# Side-chain substitutions in a minibinder against a PadR regulator domain

The binder covered a mostly helical surface of the PadR N-terminal domain-containing transcription regulator from Bacillota. One target helix ran through the middle of this site, flanked by neighbouring helices and loops. All structures and outcomes here were predicted, and none was tested experimentally.

Target sequence: MSRANSLQTEQLTDSAYYILLALIVPRHGYAIMKYIEELTDGEVKIGPATLYTLIKKMQKTGYILLNEDDDDRRKTYQLTAKGEWVITAEIERRLRMARHGNAALHQSKEEASHEKE

Starting binder, 64 residues in three helices: VSEDEEPWEREASRLLWRLYDNGPEMSPGEIRAIKRRLIEIFNANVDEIIDEAIIDKMLDNMRP

Predicted structure:
């Protein structure tokens, strides 16, 4: 049994998922919100209050950290190694879910075609 | 669960955008009232103590 399957218990909300995606490259808050909106063509928009609450949670769980090494520049967030593992595992989980859905749809179409008189 | 914003998050985000977009045109009293409301909303919904300095940091994170 693959060790990845036994360790893939972390499921992300869609907002948390997109925030971690945006932080594969270090970004400050505005850039996170902008990236997500552009990536999804406006289908997903993260408001600043939601961004704040999720960033605080992700910092507490060790998924991201705040980079404070710039003097007068805005602070950026970046993934930790744990955060990189979590987003990678979640991408894989969502791909599996999509494959299951496609298989079910194709099976339903095959059965409907055979059940015609 | 699909996260989708909680009602309090939508309200807080709307007030933050209002301050960001319209702040230069607001009276100091109106700005204080909105920040006070934001502090009330956050302190009712998050475990941390939220004050005006934290609201100002949220506004900084909204700048391009």

Each round altered the reference, meaning the best design up to that point. All substitutions were in the binder.

## Round 1: M62E

Met62, in the binder's third helix, packed against target Pro48. With glutamate there, computed binding went down. Glu62 touched target Gly29 and Met33 and hydrogen-bonded to the Tyr30 backbone, while several contacts from the binder's first helix disappeared. A charge was probably ill suited to this largely nonpolar patch.

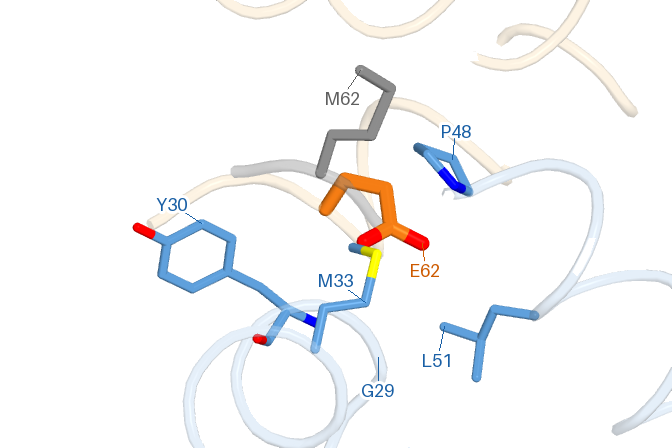
M62E beside target Gly29, Tyr30, Met33, Pro48 and Leu51, with the old side chain gray, the new one orange and target residues blue. Dashes in these pictures mark polar contacts in a single prediction; a bond that most other predictions lack is treated as absent in the text.

## Round 2: E5A and S13M

Binder Glu5 hydrogen-bonded to target Thr50 and the Gly47 backbone, while binder Ser13 lay against Gly47 and Pro48 and bonded to the Ala49 backbone. The double substitution ranked far lower, with no reliable binding arrangement. Both changes removed hydrogen-bonding groups, and methionine may have crowded a tight space, but their effects could not be separated.

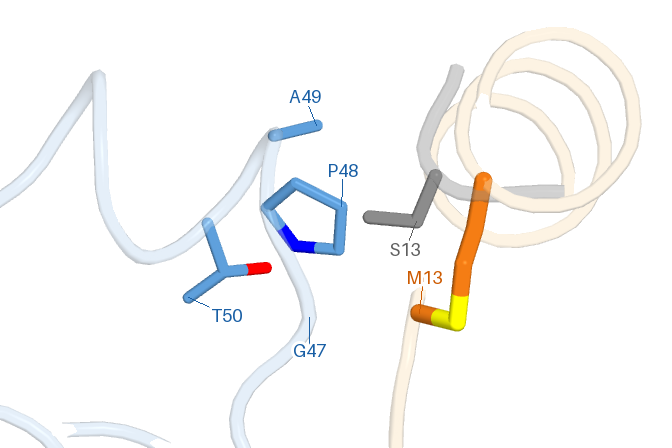
S13M near target Gly47, Pro48, Ala49 and Thr50.

## Round 3: M58H

Met58, in the binder's third helix, rested on target Tyr52. Histidine ranked lower, although it kept that contact, touched target Pro48 and hydrogen-bonded to its backbone. The cost of partly burying a rigid, polar ring may have outweighed the new bond.

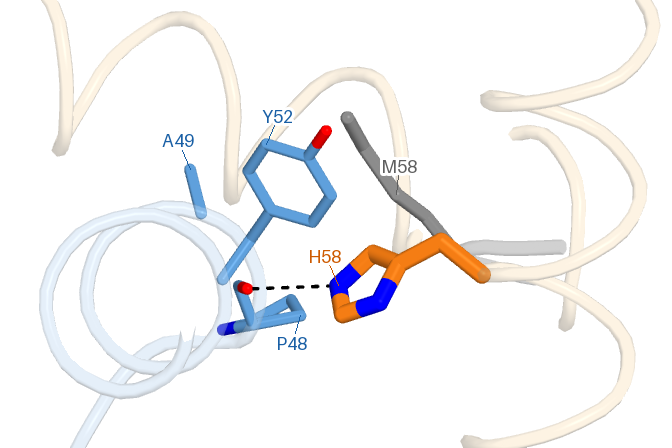
M58H with target Pro48, Ala49 and Tyr52.

## Round 4: M58A and R63L

This round shortened Met58, the neighbour of target Tyr52, and replaced binder Arg63, whose backbone bonded to target Arg74. Computed binding was essentially unchanged, so the reference stayed. Ala58 made no lasting contact, whereas Leu63 kept the backbone bond and reached target Pro48. Binder Met62 shifted from Pro48 to Gly29 and Leu51. Either the Met58 contact mattered little or new packing offset its loss.

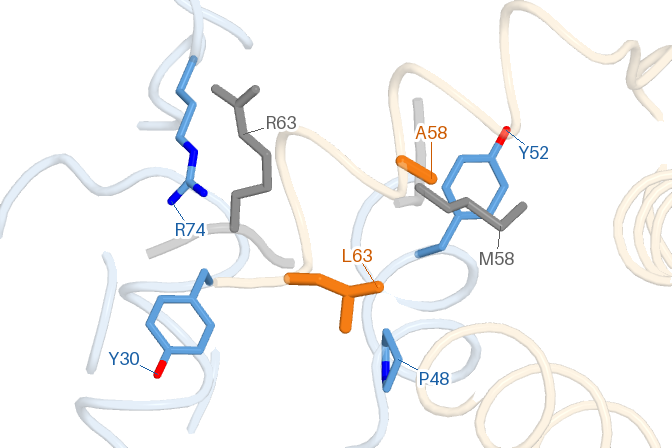
R63L and M58A among target Tyr30, Pro48, Tyr52 and Arg74.

## Round 5: E9D and L16Y

In the binder's first helix, Glu9 touched target Thr50 and hydrogen-bonded to Thr53, and Leu16 covered Pro48 and Ala49. Computed binding fell sharply, and the model could not place the variant with confidence. Aspartate may have been too short to reach Thr53, tyrosine too bulky, or both.

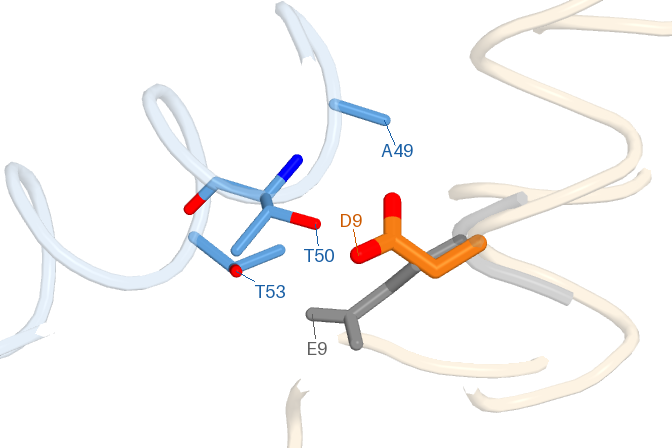
E9D, overlaid on the reference pose, with target Ala49, Thr50 and Thr53.

## Round 6: E48K

Glu48, in a binder loop, formed a salt bridge with target Lys56 and a hydrogen bond with Tyr52. The lysine variant ranked much lower. No dependable complex emerged, plausibly because charge reversal turned attraction to Lys56 into repulsion.

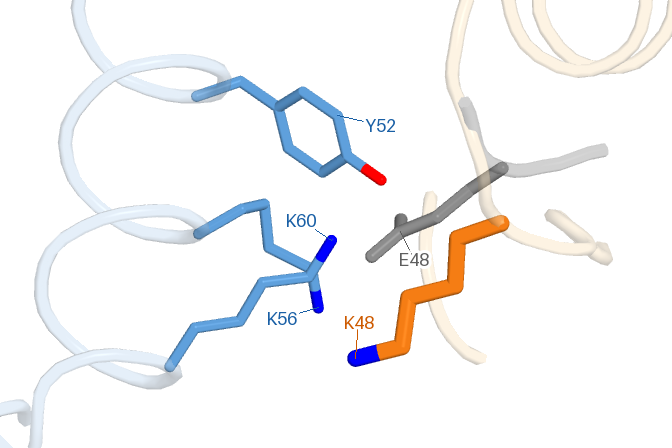
E48K beside target Tyr52, Lys56 and Lys60.

## Round 7: M58L

Leucine replaced binder Met58 against target Tyr52. The design ranked level with the reference and was not carried forward. Leu58 packed on the same ring, suggesting that either aliphatic side chain served.

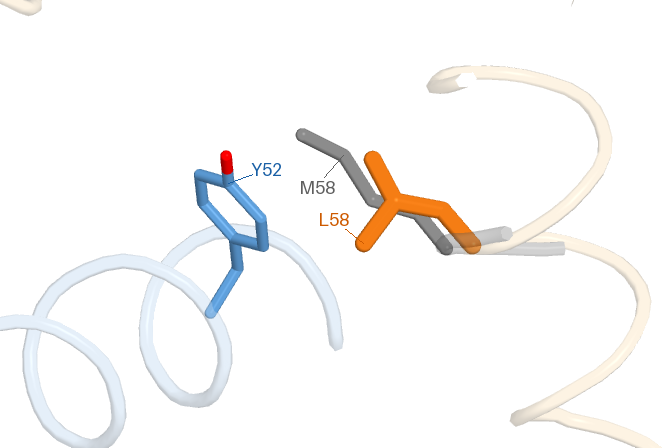
M58L next to target Tyr52.

## Round 8: E48L

Binder Glu48, the polar partner of target Tyr52 and Lys56, became leucine. Computed binding went down. Leu48 touched Lys56 but could form neither the salt bridge nor the hydrogen bond. Removing the charge cost less than reversing it, consistent with a preference for an acid here.

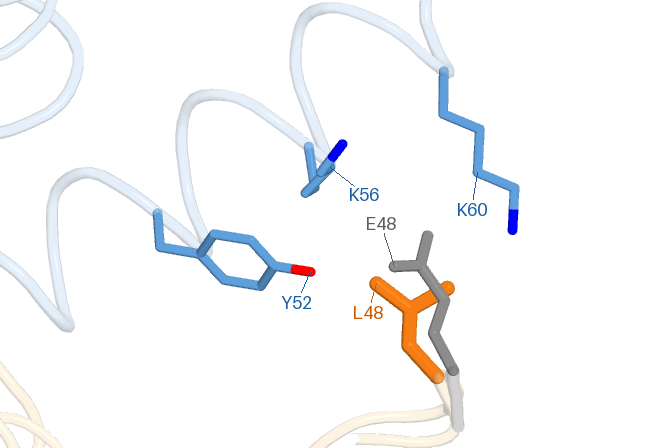
E48L with target Tyr52, Lys56 and Lys60.

## Round 9: E48Y and R63E

Tyrosine took the place of binder Glu48 opposite target Tyr52 and Lys56, and glutamate replaced binder Arg63, whose backbone bonded to target Arg74. A large drop in computed binding followed, leaving the placement uncertain. Loss of the salt bridge fitted the earlier results at position 48, although R63E may also have contributed.

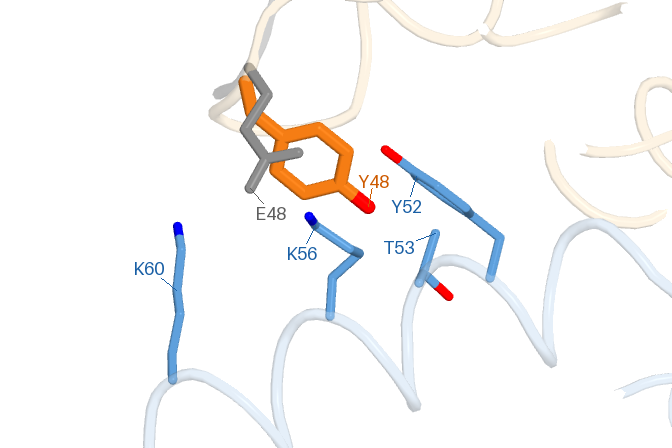
E48Y, superimposed on the reference pose, near target Tyr52, Thr53, Lys56 and Lys60.

## Round 10: W8L

Trp8, in the binder's first helix, lay against target Thr53. With leucine, the design ranked far lower and had no trustworthy docked structure. The broad indole ring may have covered Thr53, or braced the binder itself, in a way leucine could not.

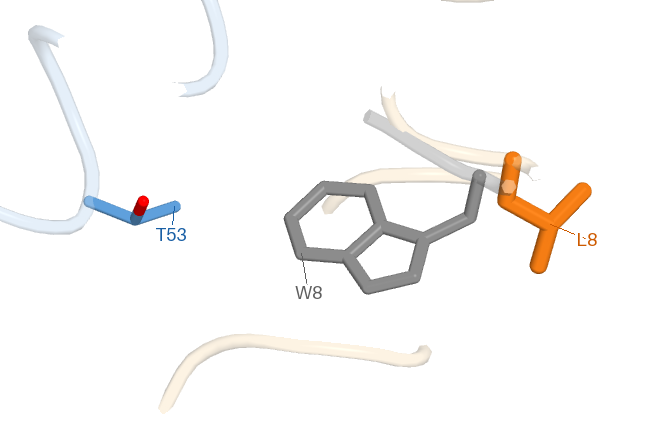
W8L beside target Thr53.

## Round 11: M62F

Binder Met62, which touched target Pro48, was changed to phenylalanine. Computed binding went up, and the variant became the reference. Phe62 retained Pro48 and added target Gly29, Leu51, Tyr52 and Ile55. The ring appeared to fill a hydrophobic pocket that methionine had only partly occupied and that glutamate had suited poorly.

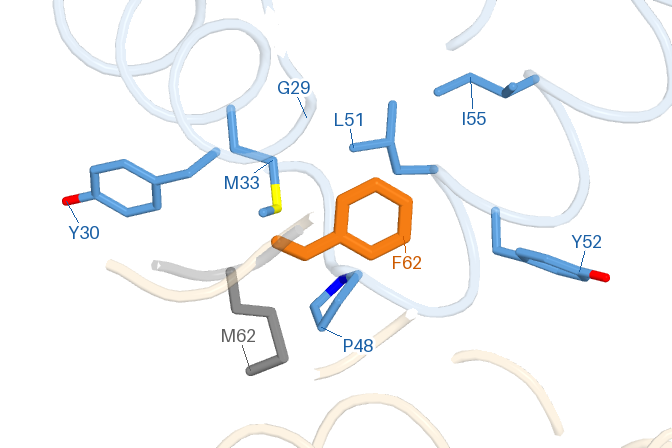
M62F among target Gly29, Tyr30, Met33, Pro48, Leu51, Tyr52 and Ile55.

## Round 12: S2N

Ser2, in the binder's N-terminal loop, had no consistent contact with the target. Asparagine left the ranking about where it was and was not retained. It only grazed target Ser15, Lys45 and Ile46, probably too lightly to matter.

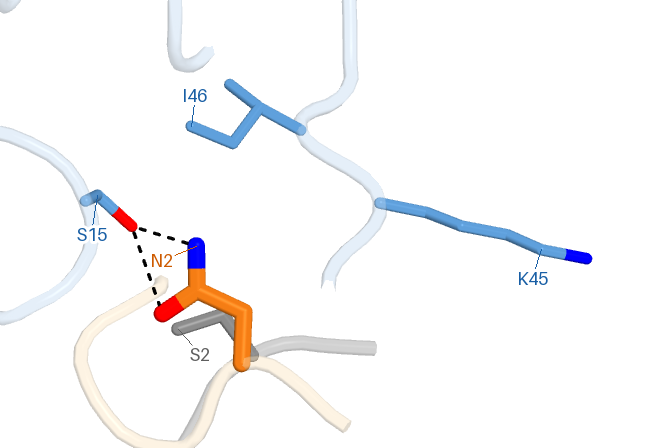
S2N near target Ser15, Lys45 and Ile46.

## Round 13: F42Y

In the reference, Phe42 of the binder's second helix packed against target Ala49 and Tyr52. Adding a hydroxyl sent computed binding steeply down. Tyr42 hydrogen-bonded to the Ala49 backbone but no longer packed on Tyr52, and binder Trp8 lost target Thr53. Accommodating the hydroxyl seemingly disturbed the surrounding packing.

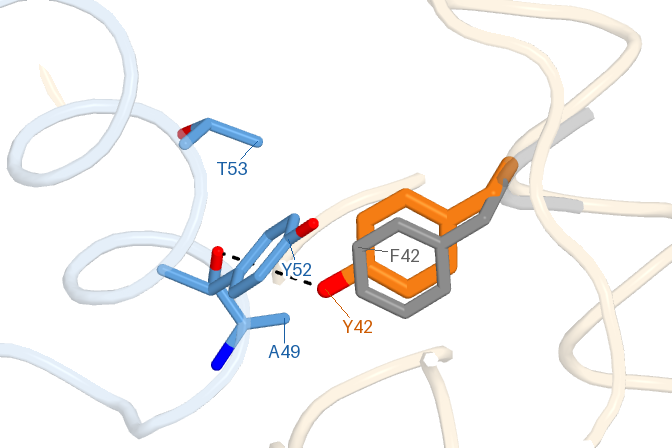
F42Y with target Ala49, Tyr52 and Thr53.

## Round 14: E25F and N61D

Binder Glu25 had no stable target contact, and Asn61, in the third helix, only brushed target Gly29, Tyr30, Arg73, Lys75 and Tyr77. The pair ranked higher, and both substitutions entered the reference. Phe25 remained off the interface, Asp61 lay loosely near target Arg74 and Lys75, and binder Arg63 now packed against Arg74 despite their like charges. An acid may have complemented this basic loop, but the contacts did not clearly explain the gain, and neither substitution was tried alone.

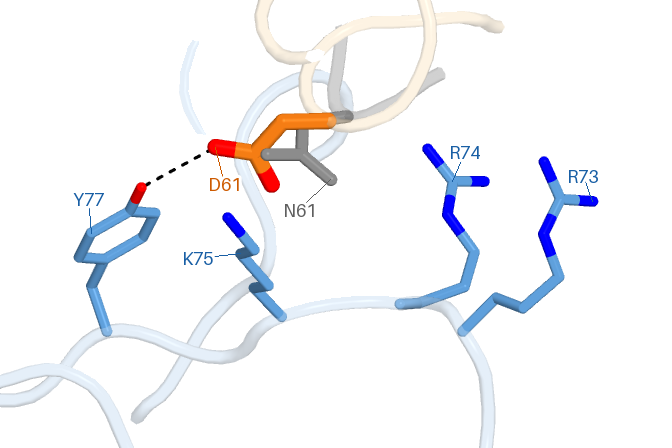
N61D near target Arg73, Arg74, Lys75 and Tyr77.

## Round 15: A12L and P64I

Ala12, in the binder's first helix, lightly touched target Ala49, and the terminal Pro64 rested on target Tyr30. Together the substitutions ranked far lower, and no convincing complex was predicted. Leucine may have crowded Ala49, or isoleucine may have unsettled the tail; the round did not distinguish these explanations.

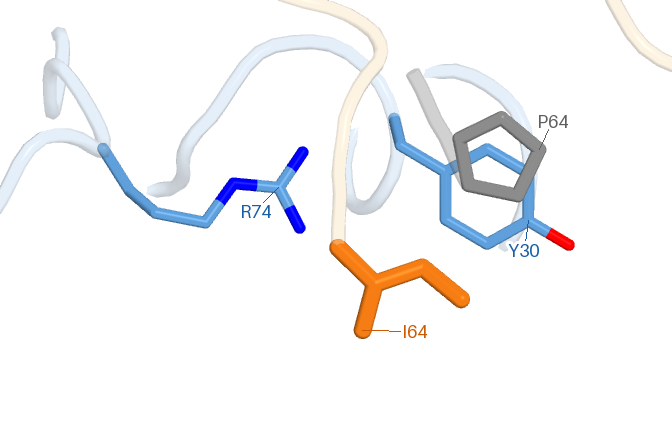
P64I, placed on the reference pose, beside target Tyr30 and Arg74.

## Round 16: L16M

Binder Leu16, packed against target Pro48 and Ala49, became methionine. Computed binding rose, making this the new reference. Met16 touched the same two residues, while binder Glu48 and Ile54 stopped packing on target Tyr52. The contacts did not account for the improvement, though an unbranched, flexible chain may have fitted more easily.

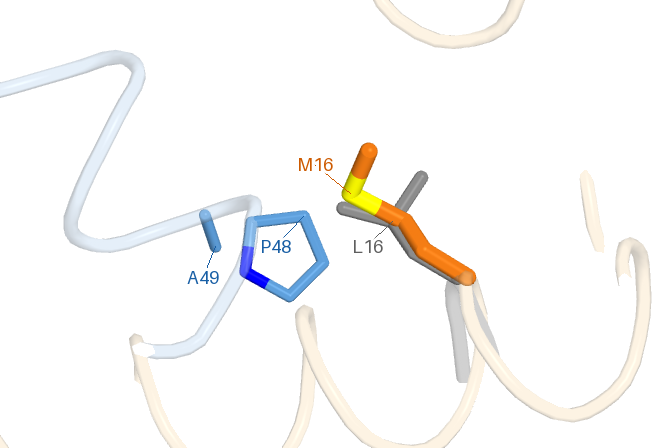
L16M against target Pro48 and Ala49.

## The final design

The best design carried L16M, E25F, N61D and M62F. It ranked far higher than the start, and its interface was predicted with confidence.

Final sequence: VSEDEEPWEREASRLMWRLYDNGPFMSPGEIRAIKRRLIEIFNANVDEIIDEAIIDKMLDDFRP

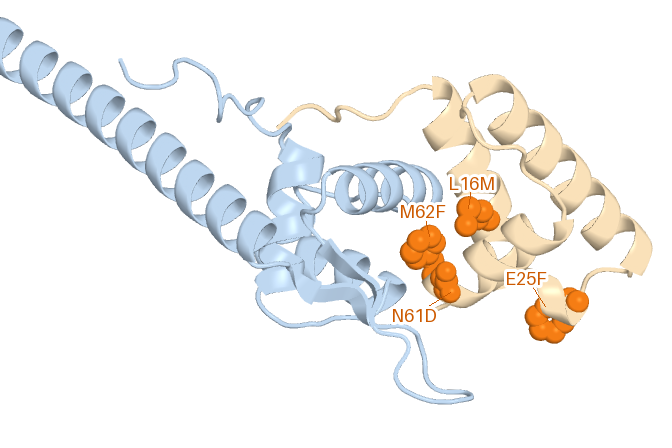
The final complex, with the target pale blue, the binder pale orange and the side chains that differ from the start shown as orange spheres.

## What the predictions favored

The interface centred on the target stretch from Gly47 to Ile55. The predictions favored nonpolar cover here: phenylalanine at binder position 62 in the pocket lined by target Gly29, Pro48, Leu51, Tyr52 and Ile55, phenylalanine at 42 against Ala49 and Tyr52, methionine at 16 over Pro48 and Ala49, and tryptophan at 8 on Thr53. Position 58 accepted methionine or leucine.

Binder Glu5, Glu9 and Ser13 supplied hydrogen bonds along the same stretch, and small Ala12 sat close by. Variants that altered them ranked far lower, though always with two substitutions at once. Glutamate was preferred at binder position 48, initially paired with target Lys56, even though it was not among the final design's main contacts. Aspartate at 61, beside target Lys75, was plausibly helpful. In the final model, binder Asp4 also hydrogen-bonded to the target from Thr13 to Ser15, but it was never varied.

The predictions argued against glutamate at binder position 62, histidine at 58, tyrosine at 42, leucine at 8, and lysine or leucine at 48. In the first three cases a new hydrogen bond to the target backbone came with lower computed binding, suggesting that nonpolar fit mattered more at those positions than an added polar contact.